# Side-chain variation in a minibinder against an Ecp2-like protein

An arginine at the very end of the target chain offered a positive charge on a strand, at a site it shared with a tyrosine and a proline-rich loop. The target was an Ecp2 effector protein-like domain-containing protein from Pleosporales, and the binder was a helical design of 63 residues.

Target sequence: MKTDLALSRPFLIKMHIPTFSLAVFATLTTAQDFCTSNASTPGYCELLSFTDRTLNVTSPPSSSDCQDACRGVLGEAGDWSVDFKGKPPGYIQNMVGSPCGFSMGRAPGQPLEYAFLISNQDIVGILAEVVRRFAGVHGGEVAAEGRVRCGDSEGVWYVR

Starting binder sequence: MYEKFVEALMKADDAIFEEFRAEMVEKYGNNDYYDLMGSDGPEMEELPELALENLKEVLARNA

All structures were predicted, and every outcome came from comparing modelled interfaces, not from measurement.

Initially, binder Val6, Leu9, Met10 and Phe17 lay against the target loop from Lys87 to Gly90, while Met37, Ser39 and Asp40 followed its continuation to Asn94. Binder Tyr34 rested on target Ile92, Tyr158 and the terminal Arg160, which also formed a salt bridge with binder Asp35. Each variant was made from, and compared with, the working design, meaning the best so far. Mutations always refer to the binder, and contact partners to the target.

## 1. Positions 31 and 39

Asparagine 31 to aspartate was combined with serine 39 to aspartate. Asn31 had hydrogen-bonded to the backbone of target Thr58, while Ser39 had touched Tyr91 and bonded to the backbones of Ile92 and Asn94. Predicted binding was greatly reduced, and no reliable complex emerged. The added charges may have been poorly accommodated in this particular sequence.

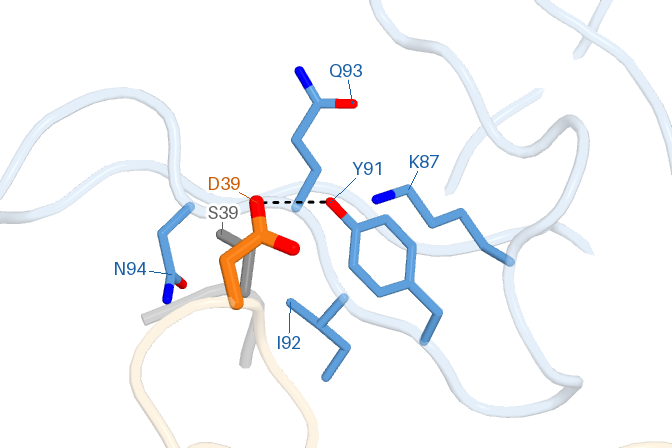
Serine 39 to aspartate, with the old side chain in gray, the new one in orange, and target residues including Tyr91, Ile92 and Asn94 in blue. These views use one predicted model apiece and draw its polar contacts as dashes; some don't hold up in repeat predictions, and the text doesn't count them.

## 2. Positions 10, 12, 30 and 34

This variant carried methionine 10 to tyrosine, alanine 12 to serine, asparagine 30 to leucine and tyrosine 34 to arginine. Met10 had contacted target Lys87 and Pro88, and Tyr34 had contacted Ile92, Tyr158 and Arg160; Ala12 and Asn30 had only grazed Pro89 and Asn56, respectively. The variant severely underperformed in silico and could not be placed confidently. Repulsion between binder Arg34 and target Arg160 was one possible cause.

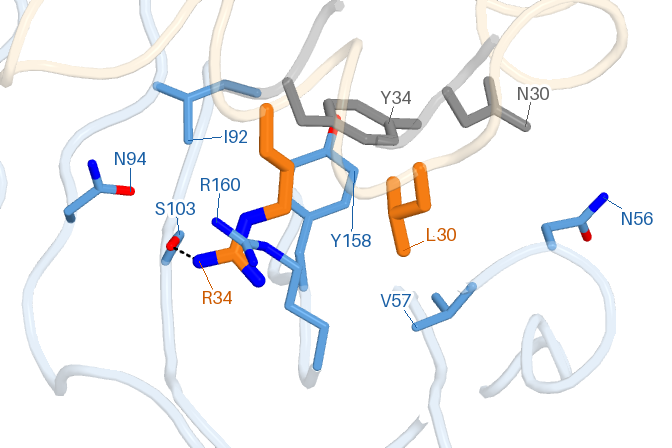
Tyrosine 34 to arginine and asparagine 30 to leucine, with target Asn56, Ile92, Tyr158 and Arg160.

## 3. Positions 17 and 39

Phenylalanine 17 to methionine accompanied serine 39 to aspartate. The ring had rested on target Pro89 and Gly90, and the serine beside Tyr91, Ile92 and Asn94. Predicted binding fell sharply, leaving the starting design in place. The binder's position was uncertain, and although Asp39 was shared with variant 1, neither variant isolated its effect.

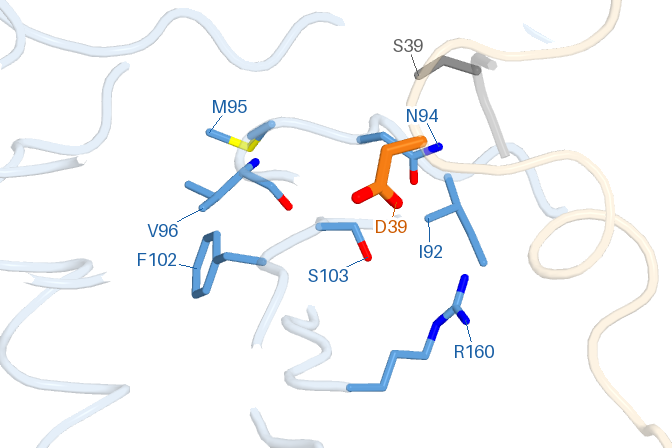
Serine 39 to aspartate, overlaid on the earlier design's pose, with target Ile92, Asn94 and Ser103.

## 4. Positions 30, 31, 38 and 39

The mutations were asparagine 30 to aspartate, asparagine 31 to aspartate, glycine 38 to threonine and serine 39 to aspartate. Asn30 had brushed target Asn56, and Gly38 had brushed Ile92 and Asn94; Asn31 had bonded to Thr58, and Ser39 to Ile92 and Asn94. Predicted binding improved, and this became the working design.

Asp30 formed salt bridges with target Arg53 and Arg160, while Asp31 paired with Arg160 and hydrogen-bonded to the side chain and backbone of Thr58. Thr38 leaned on Ile92, and Asp39 kept the backbone bonds while adding a hydrogen bond to Tyr91. Because Asp31 and Asp39 had underperformed together in variant 1, the difference lay in Asp30, Thr38 or both. Better charge pairing and a less flexible binder loop were plausible reasons.

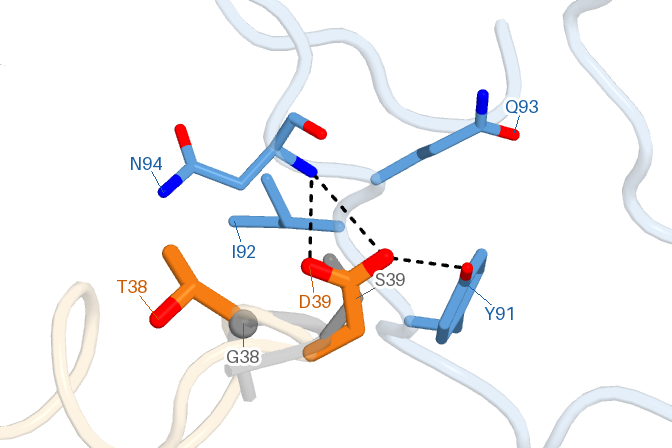
Serine 39 to aspartate and glycine 38 to threonine, with target Tyr91, Ile92, Gln93 and Asn94.

## 5. Positions 6 and 10

Valine 6 to isoleucine and methionine 10 to valine altered residues lying on target Pro88, with Met10 also reaching Gly86 and Lys87. A large reduction in predicted binding followed. Ile6 stayed on Pro88, but Val10 moved to Pro89, and binder Leu9 lost Pro88. The short, branched valine may have been unable to span the loop as methionine had.

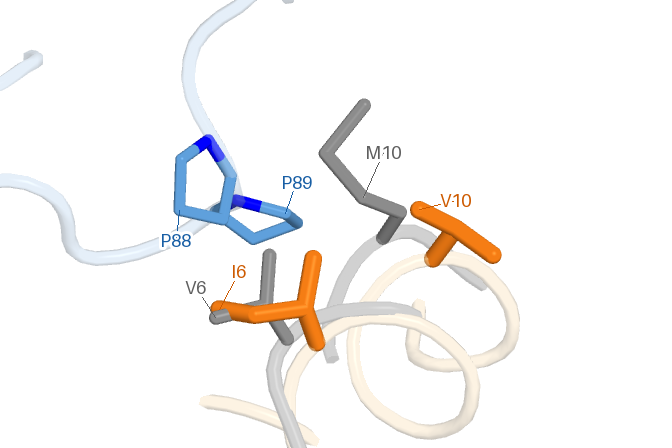
Methionine 10 to valine and valine 6 to isoleucine beside target Pro88 and Pro89, with the old binder overlaid on the new pose.

## 6. Positions 6, 17, 34 and 39

Valine 6 to isoleucine joined phenylalanine 17 to glutamate, tyrosine 34 to tryptophan and aspartate 39 to asparagine. Their target partners had included Pro88, Pro89, Ser103 and Tyr91, respectively. The variant fell far behind in silico and gave no dependable structure of the complex. Glutamate may have suited the nonpolar proline surface poorly, though its share was unknown.

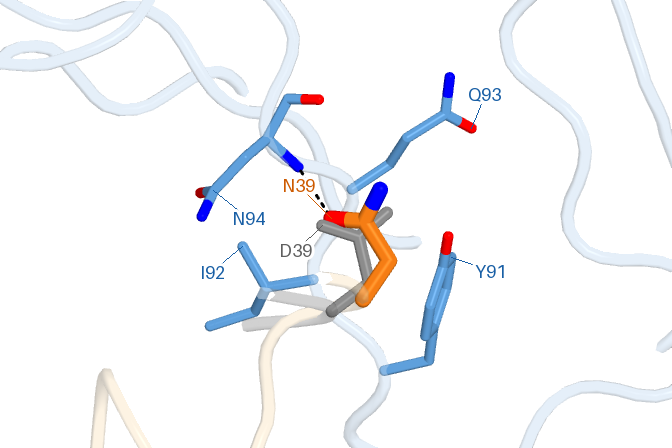
Aspartate 39 to asparagine, with target Tyr91, Ile92, Gln93 and Asn94.

## 7. Positions 9, 17, 37 and 39

Leucine 9 to phenylalanine, phenylalanine 17 to tyrosine, methionine 37 to isoleucine and aspartate 39 to serine were made together. The old residues had lined the target from Pro88 to Asn94, with Met37 bonded backbone to backbone with Ile92. Predicted binding was much reduced, and the binder's placement became unreliable. Isoleucine, which branches close to the main chain, might have disturbed that pairing.

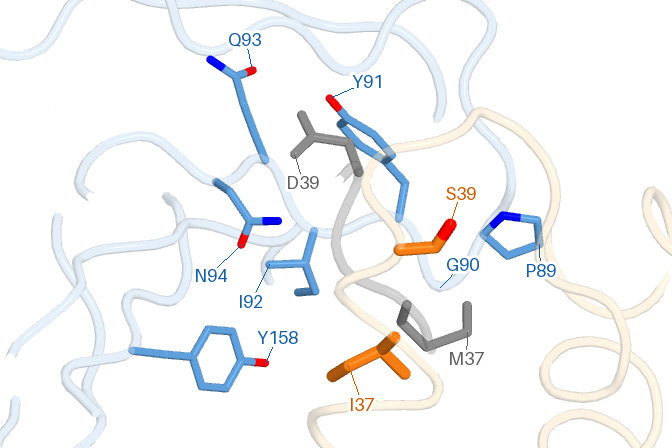
Aspartate 39 to serine and methionine 37 to isoleucine, with target Gly90, Tyr91, Ile92 and Asn94.

## 8. Positions 10 and 38

Methionine 10 to arginine came with threonine 38 to aspartate. Met10 had covered target Gly86 to Pro88, and Thr38 had touched Ile92. The pair underperformed in silico. Arg10 hydrogen-bonded to the Gly86 backbone, and Asp38 remained on Ile92. Binder Asp14 gained a salt bridge with target Arg106, but Asp30 lost Arg160 and Asp39 lost its bond to Tyr91. These losses, with the missing methionine packing, probably outweighed the gains.

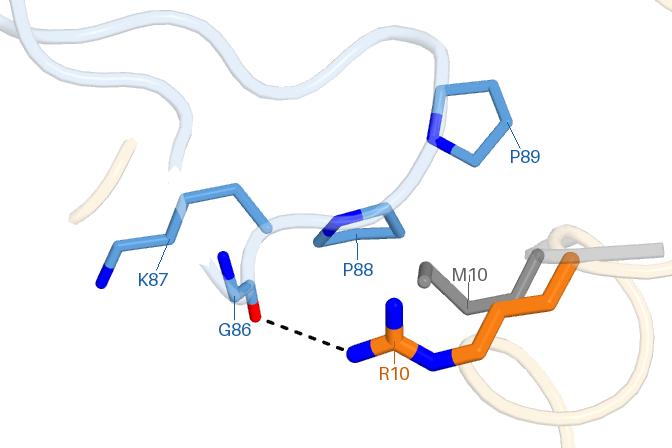
Methionine 10 to arginine beside target Gly86 through Pro89, with the old binder overlaid on the new pose.

## 9. Positions 17 and 40

Phenylalanine 17 to tyrosine was paired with aspartate 40 to asparagine. Phe17 had lain on target Pro89 and Gly90, and Asp40 had hydrogen-bonded to Asn94. The variant outperformed the working design in silico and replaced it. Tyr17 kept the ring's contacts, whereas Asn40 scarcely reached Asn94 and binder Asp39 lost its backbone bond to Ile92. The contacts did not explain the improvement.

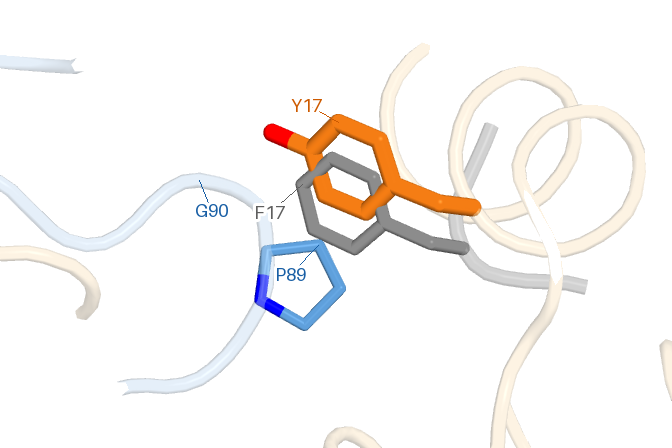
Phenylalanine 17 to tyrosine, with target Pro89 and Gly90.

## 10. Positions 6 and 34

Valine 6 to tyrosine changed a contact with target Pro88, and tyrosine 34 to serine replaced the ring that had met Ile92, Ser103, Tyr158 and Arg160. Predicted binding dropped steeply, with no trustworthy arrangement of the chains. Serine was probably too small to cover that surface, although Tyr6 could also have crowded the loop.

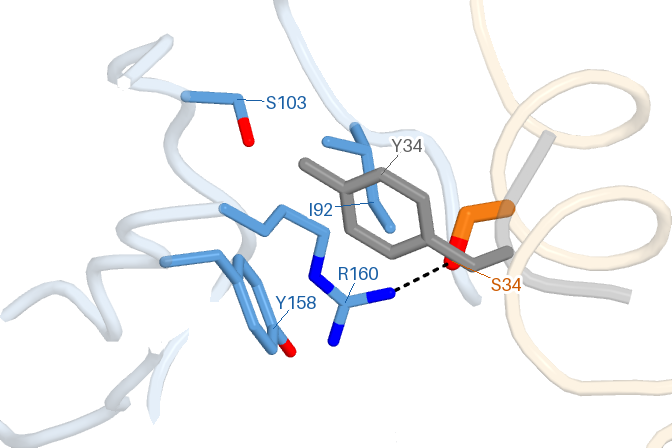
Tyrosine 34 to serine, with target Ile92, Ser103, Tyr158 and Arg160.

## 11. Positions 9 and 17

Leucine 9 to valine and tyrosine 17 to threonine shortened side chains that had covered target Pro88, Pro89 and Gly90. In silico, this variant underperformed by a wide margin. Val9 shifted to Pro89, and Thr17 made only glancing contact with Pro89 and Gly90. Thinner coverage of the loop was a likely cause, despite a new salt bridge from binder Arg21 to target Glu145.

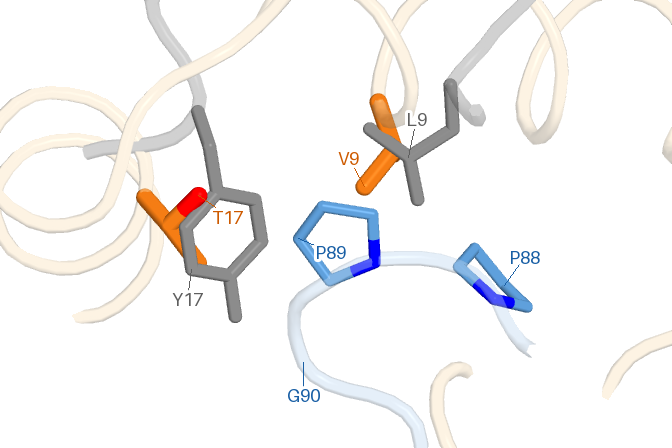
Leucine 9 to valine and tyrosine 17 to threonine, with target Pro88, Pro89 and Gly90.

## 12. Positions 6 and 17

Valine 6 to alanine and tyrosine 17 to methionine replaced residues resting on target Pro88 and on Pro89 and Gly90, respectively. Predicted binding was improved, and both mutations entered the working design. Ala6 still touched Pro88, and Met17 kept Pro89. Binder Asp14 now met target Pro108 and hydrogen-bonded to the Gly109 backbone, although binder Arg21 approached the like-charged target Arg53. The slimmer side chains may have let the helices settle into these added contacts.

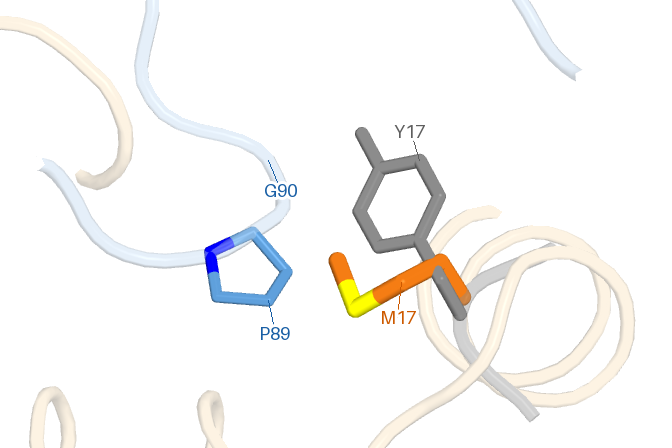
Tyrosine 17 to methionine beside target Pro89 and Gly90, with the old binder overlaid on the new pose.

## 13. Positions 10 and 21

Methionine 10 to asparagine accompanied arginine 21 to lysine. Met10 had touched target Pro88, while Arg21 had paired with Glu145 near Arg53. The outcome was reduced predicted binding. Asn10 only skimmed Pro88 and Pro89, and Lys21 hardly reached Glu145 and Tyr158. Loss of nonpolar packing, of the salt bridge or of both was probably responsible.

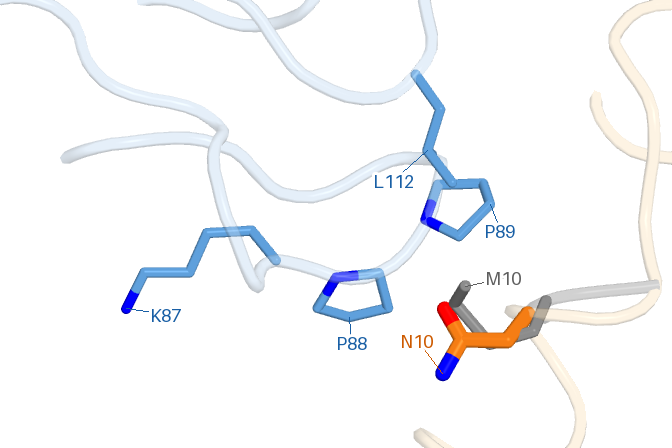
Methionine 10 to asparagine, with target Lys87, Pro88, Pro89 and Leu112.

## 14. Positions 34 and 37

Tyrosine 34 to valine and methionine 37 to histidine changed residues that shared target Ile92, with Tyr34 also meeting Ser103, Tyr158 and Arg160, and Met37 meeting Gly90. Predicted binding was severely reduced, and the complex was poorly defined. One smaller and one more polar side chain presumably covered Ile92 less well.

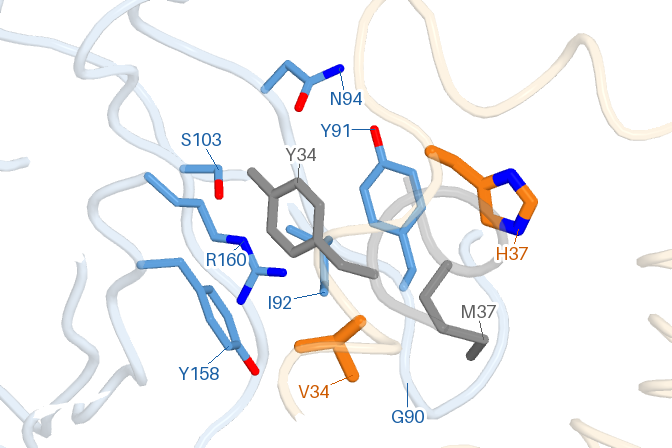
Methionine 37 to histidine and tyrosine 34 to valine, overlaid on the earlier design's pose, with target Gly90, Ile92, Tyr158 and Arg160.

## 15. Positions 14 and 31

Aspartate 14 to proline was combined with aspartate 31 to methionine. Asp14 had engaged target Pro108 and Gly109, and Asp31 had engaged Thr58 and Arg160. The variant greatly underperformed in silico and lacked a credible docked position. Methionine cannot form the salt bridge, and proline may have distorted the binder's second helix; either could have contributed.

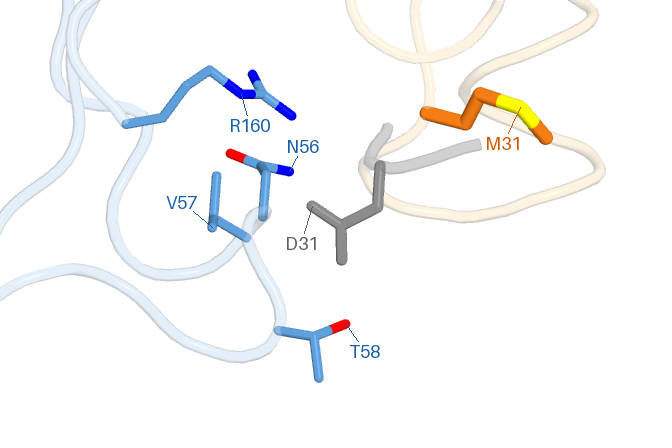
Aspartate 31 to methionine, overlaid on the earlier design's pose, with target Val57, Thr58 and Arg160.

## 16. Positions 17 and 30

Methionine 17 to histidine came with aspartate 30 to alanine. Met17 had rested on target Pro89, and Asp30 had bridged Arg53 and Arg160. Predicted binding was far weaker, and no contacts could be assigned with confidence. Removing the charge between the arginines was a plausible cause, though histidine may also have suited the proline poorly.

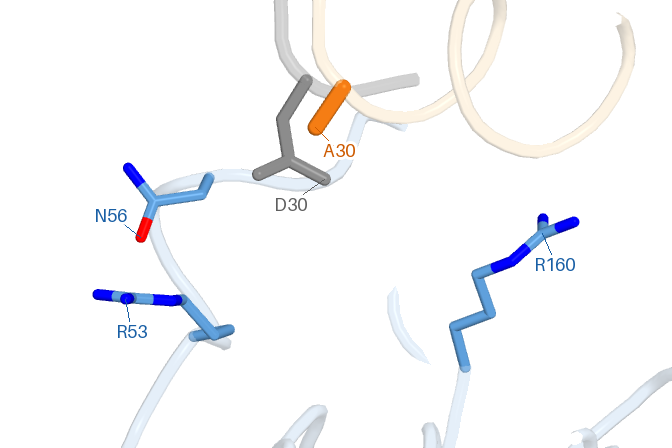
Aspartate 30 to alanine, with target Arg53, Asn56 and Arg160.

## 17. Positions 6 and 34

Alanine 6 to valine was paired with tyrosine 34 to phenylalanine. Ala6 had touched target Pro88, and Tyr34 had hydrogen-bonded to Ser103 while lying on Ile92, Tyr158 and Arg160. Predicted binding was essentially unchanged, so the working design was retained. Val6 met Pro88, and Phe34 touched the same partners as tyrosine without the hydrogen bond. This suggested that the ring mattered more than its hydroxyl.

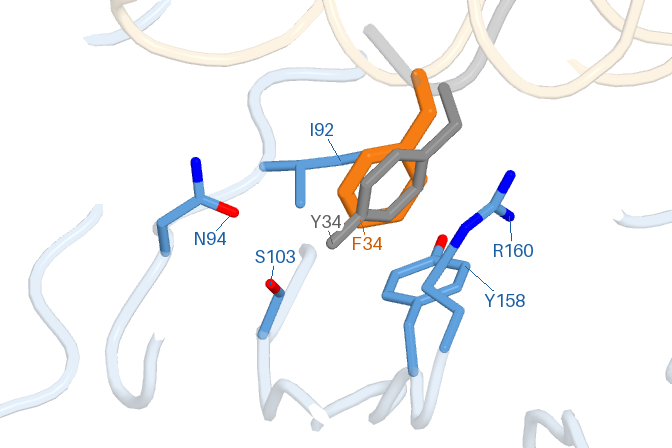
Tyrosine 34 to phenylalanine, with target Ile92, Ser103, Tyr158 and Arg160.

## 18. Positions 30 and 37

Aspartate 30 to glutamine and methionine 37 to isoleucine replaced the partners of target Arg53 and Arg160, and of Gly90 and Ile92, respectively. The variant underperformed heavily in silico, with its orientation left uncertain. Both the lost charge and the branched side chain were suspects, echoing variants 16 and 7.

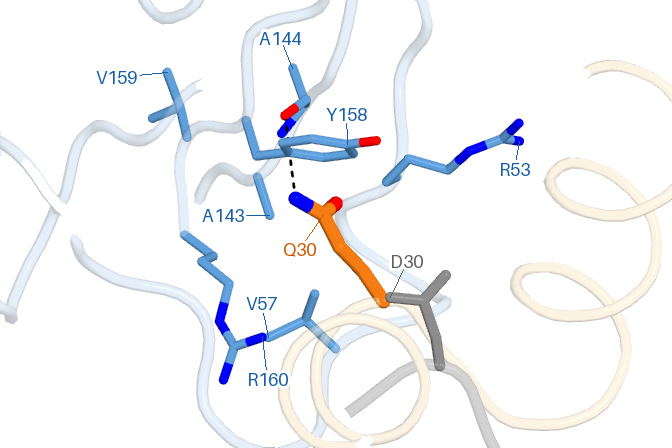
Aspartate 30 to glutamine, with target Arg53, Val57, Tyr158 and Arg160.

## 19. Positions 10 and 34

Methionine 10 to phenylalanine and tyrosine 34 to tryptophan enlarged the residues on target Pro88 and on the surface around Ile92. Predicted binding was reduced. Phe10 reached Pro88, Pro89 and Leu112, while Trp34 kept the ring's packing and hydrogen-bonded to Asn94 instead of Ser103. Binder Asp14 lost its bond to target Gly109, and Asp30 lost Asn56, suggesting that the added bulk had shifted the binder.

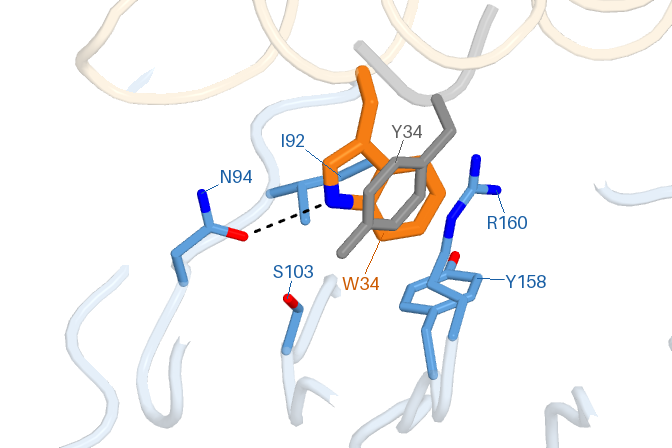
Tyrosine 34 to tryptophan, with target Ile92, Asn94, Ser103, Tyr158 and Arg160.

## The resulting design and the target's preferences

Variant 12 was the best overall, with a confidently modelled interface and greatly improved predicted binding relative to the start. It carried Asp30, Asp31, Thr38 and Asp39 from variant 4, Asn40 from variant 9, and its own Ala6 and Met17.

Final binder sequence: MYEKFAEALMKADDAIMEEFRAEMVEKYGDDDYYDLMTDNGPEMEELPELALENLKEVLARNA

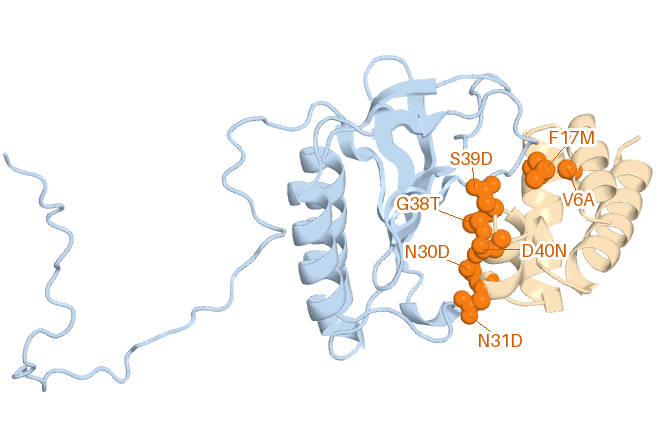
The whole final complex, with the target in pale blue, the binder in pale orange and side chains that differ from the start as orange spheres.

Because every variant combined mutations, preferences at single positions remained inferences. The predictions favored aspartates at binder positions 30 and 31, facing target Arg53, Thr58 and Arg160, together with Thr38 on Ile92 and Asp39 on Tyr91. These were favored as a set, since Asp31 and Asp39 without the others underperformed. Position 34 suited tyrosine or phenylalanine against target Ile92, Tyr158 and Arg160, beside a flexible Met37. The target's Pro88 and Pro89 were best covered by largely nonpolar binder residues: alanine or valine at 6, leucine at 9, methionine at 10, and methionine or a phenylalanine or tyrosine ring at 17, depending on the surrounding sequence. Binder Asp14 and Arg21 added polar contacts with target Gly109 and Glu145.

The predictions disfavored combinations that removed the acids at 30 or 31, replaced Met10 or Met37, put glutamate, threonine or histidine at 17, or made position 34 small, positively charged or as bulky as tryptophan.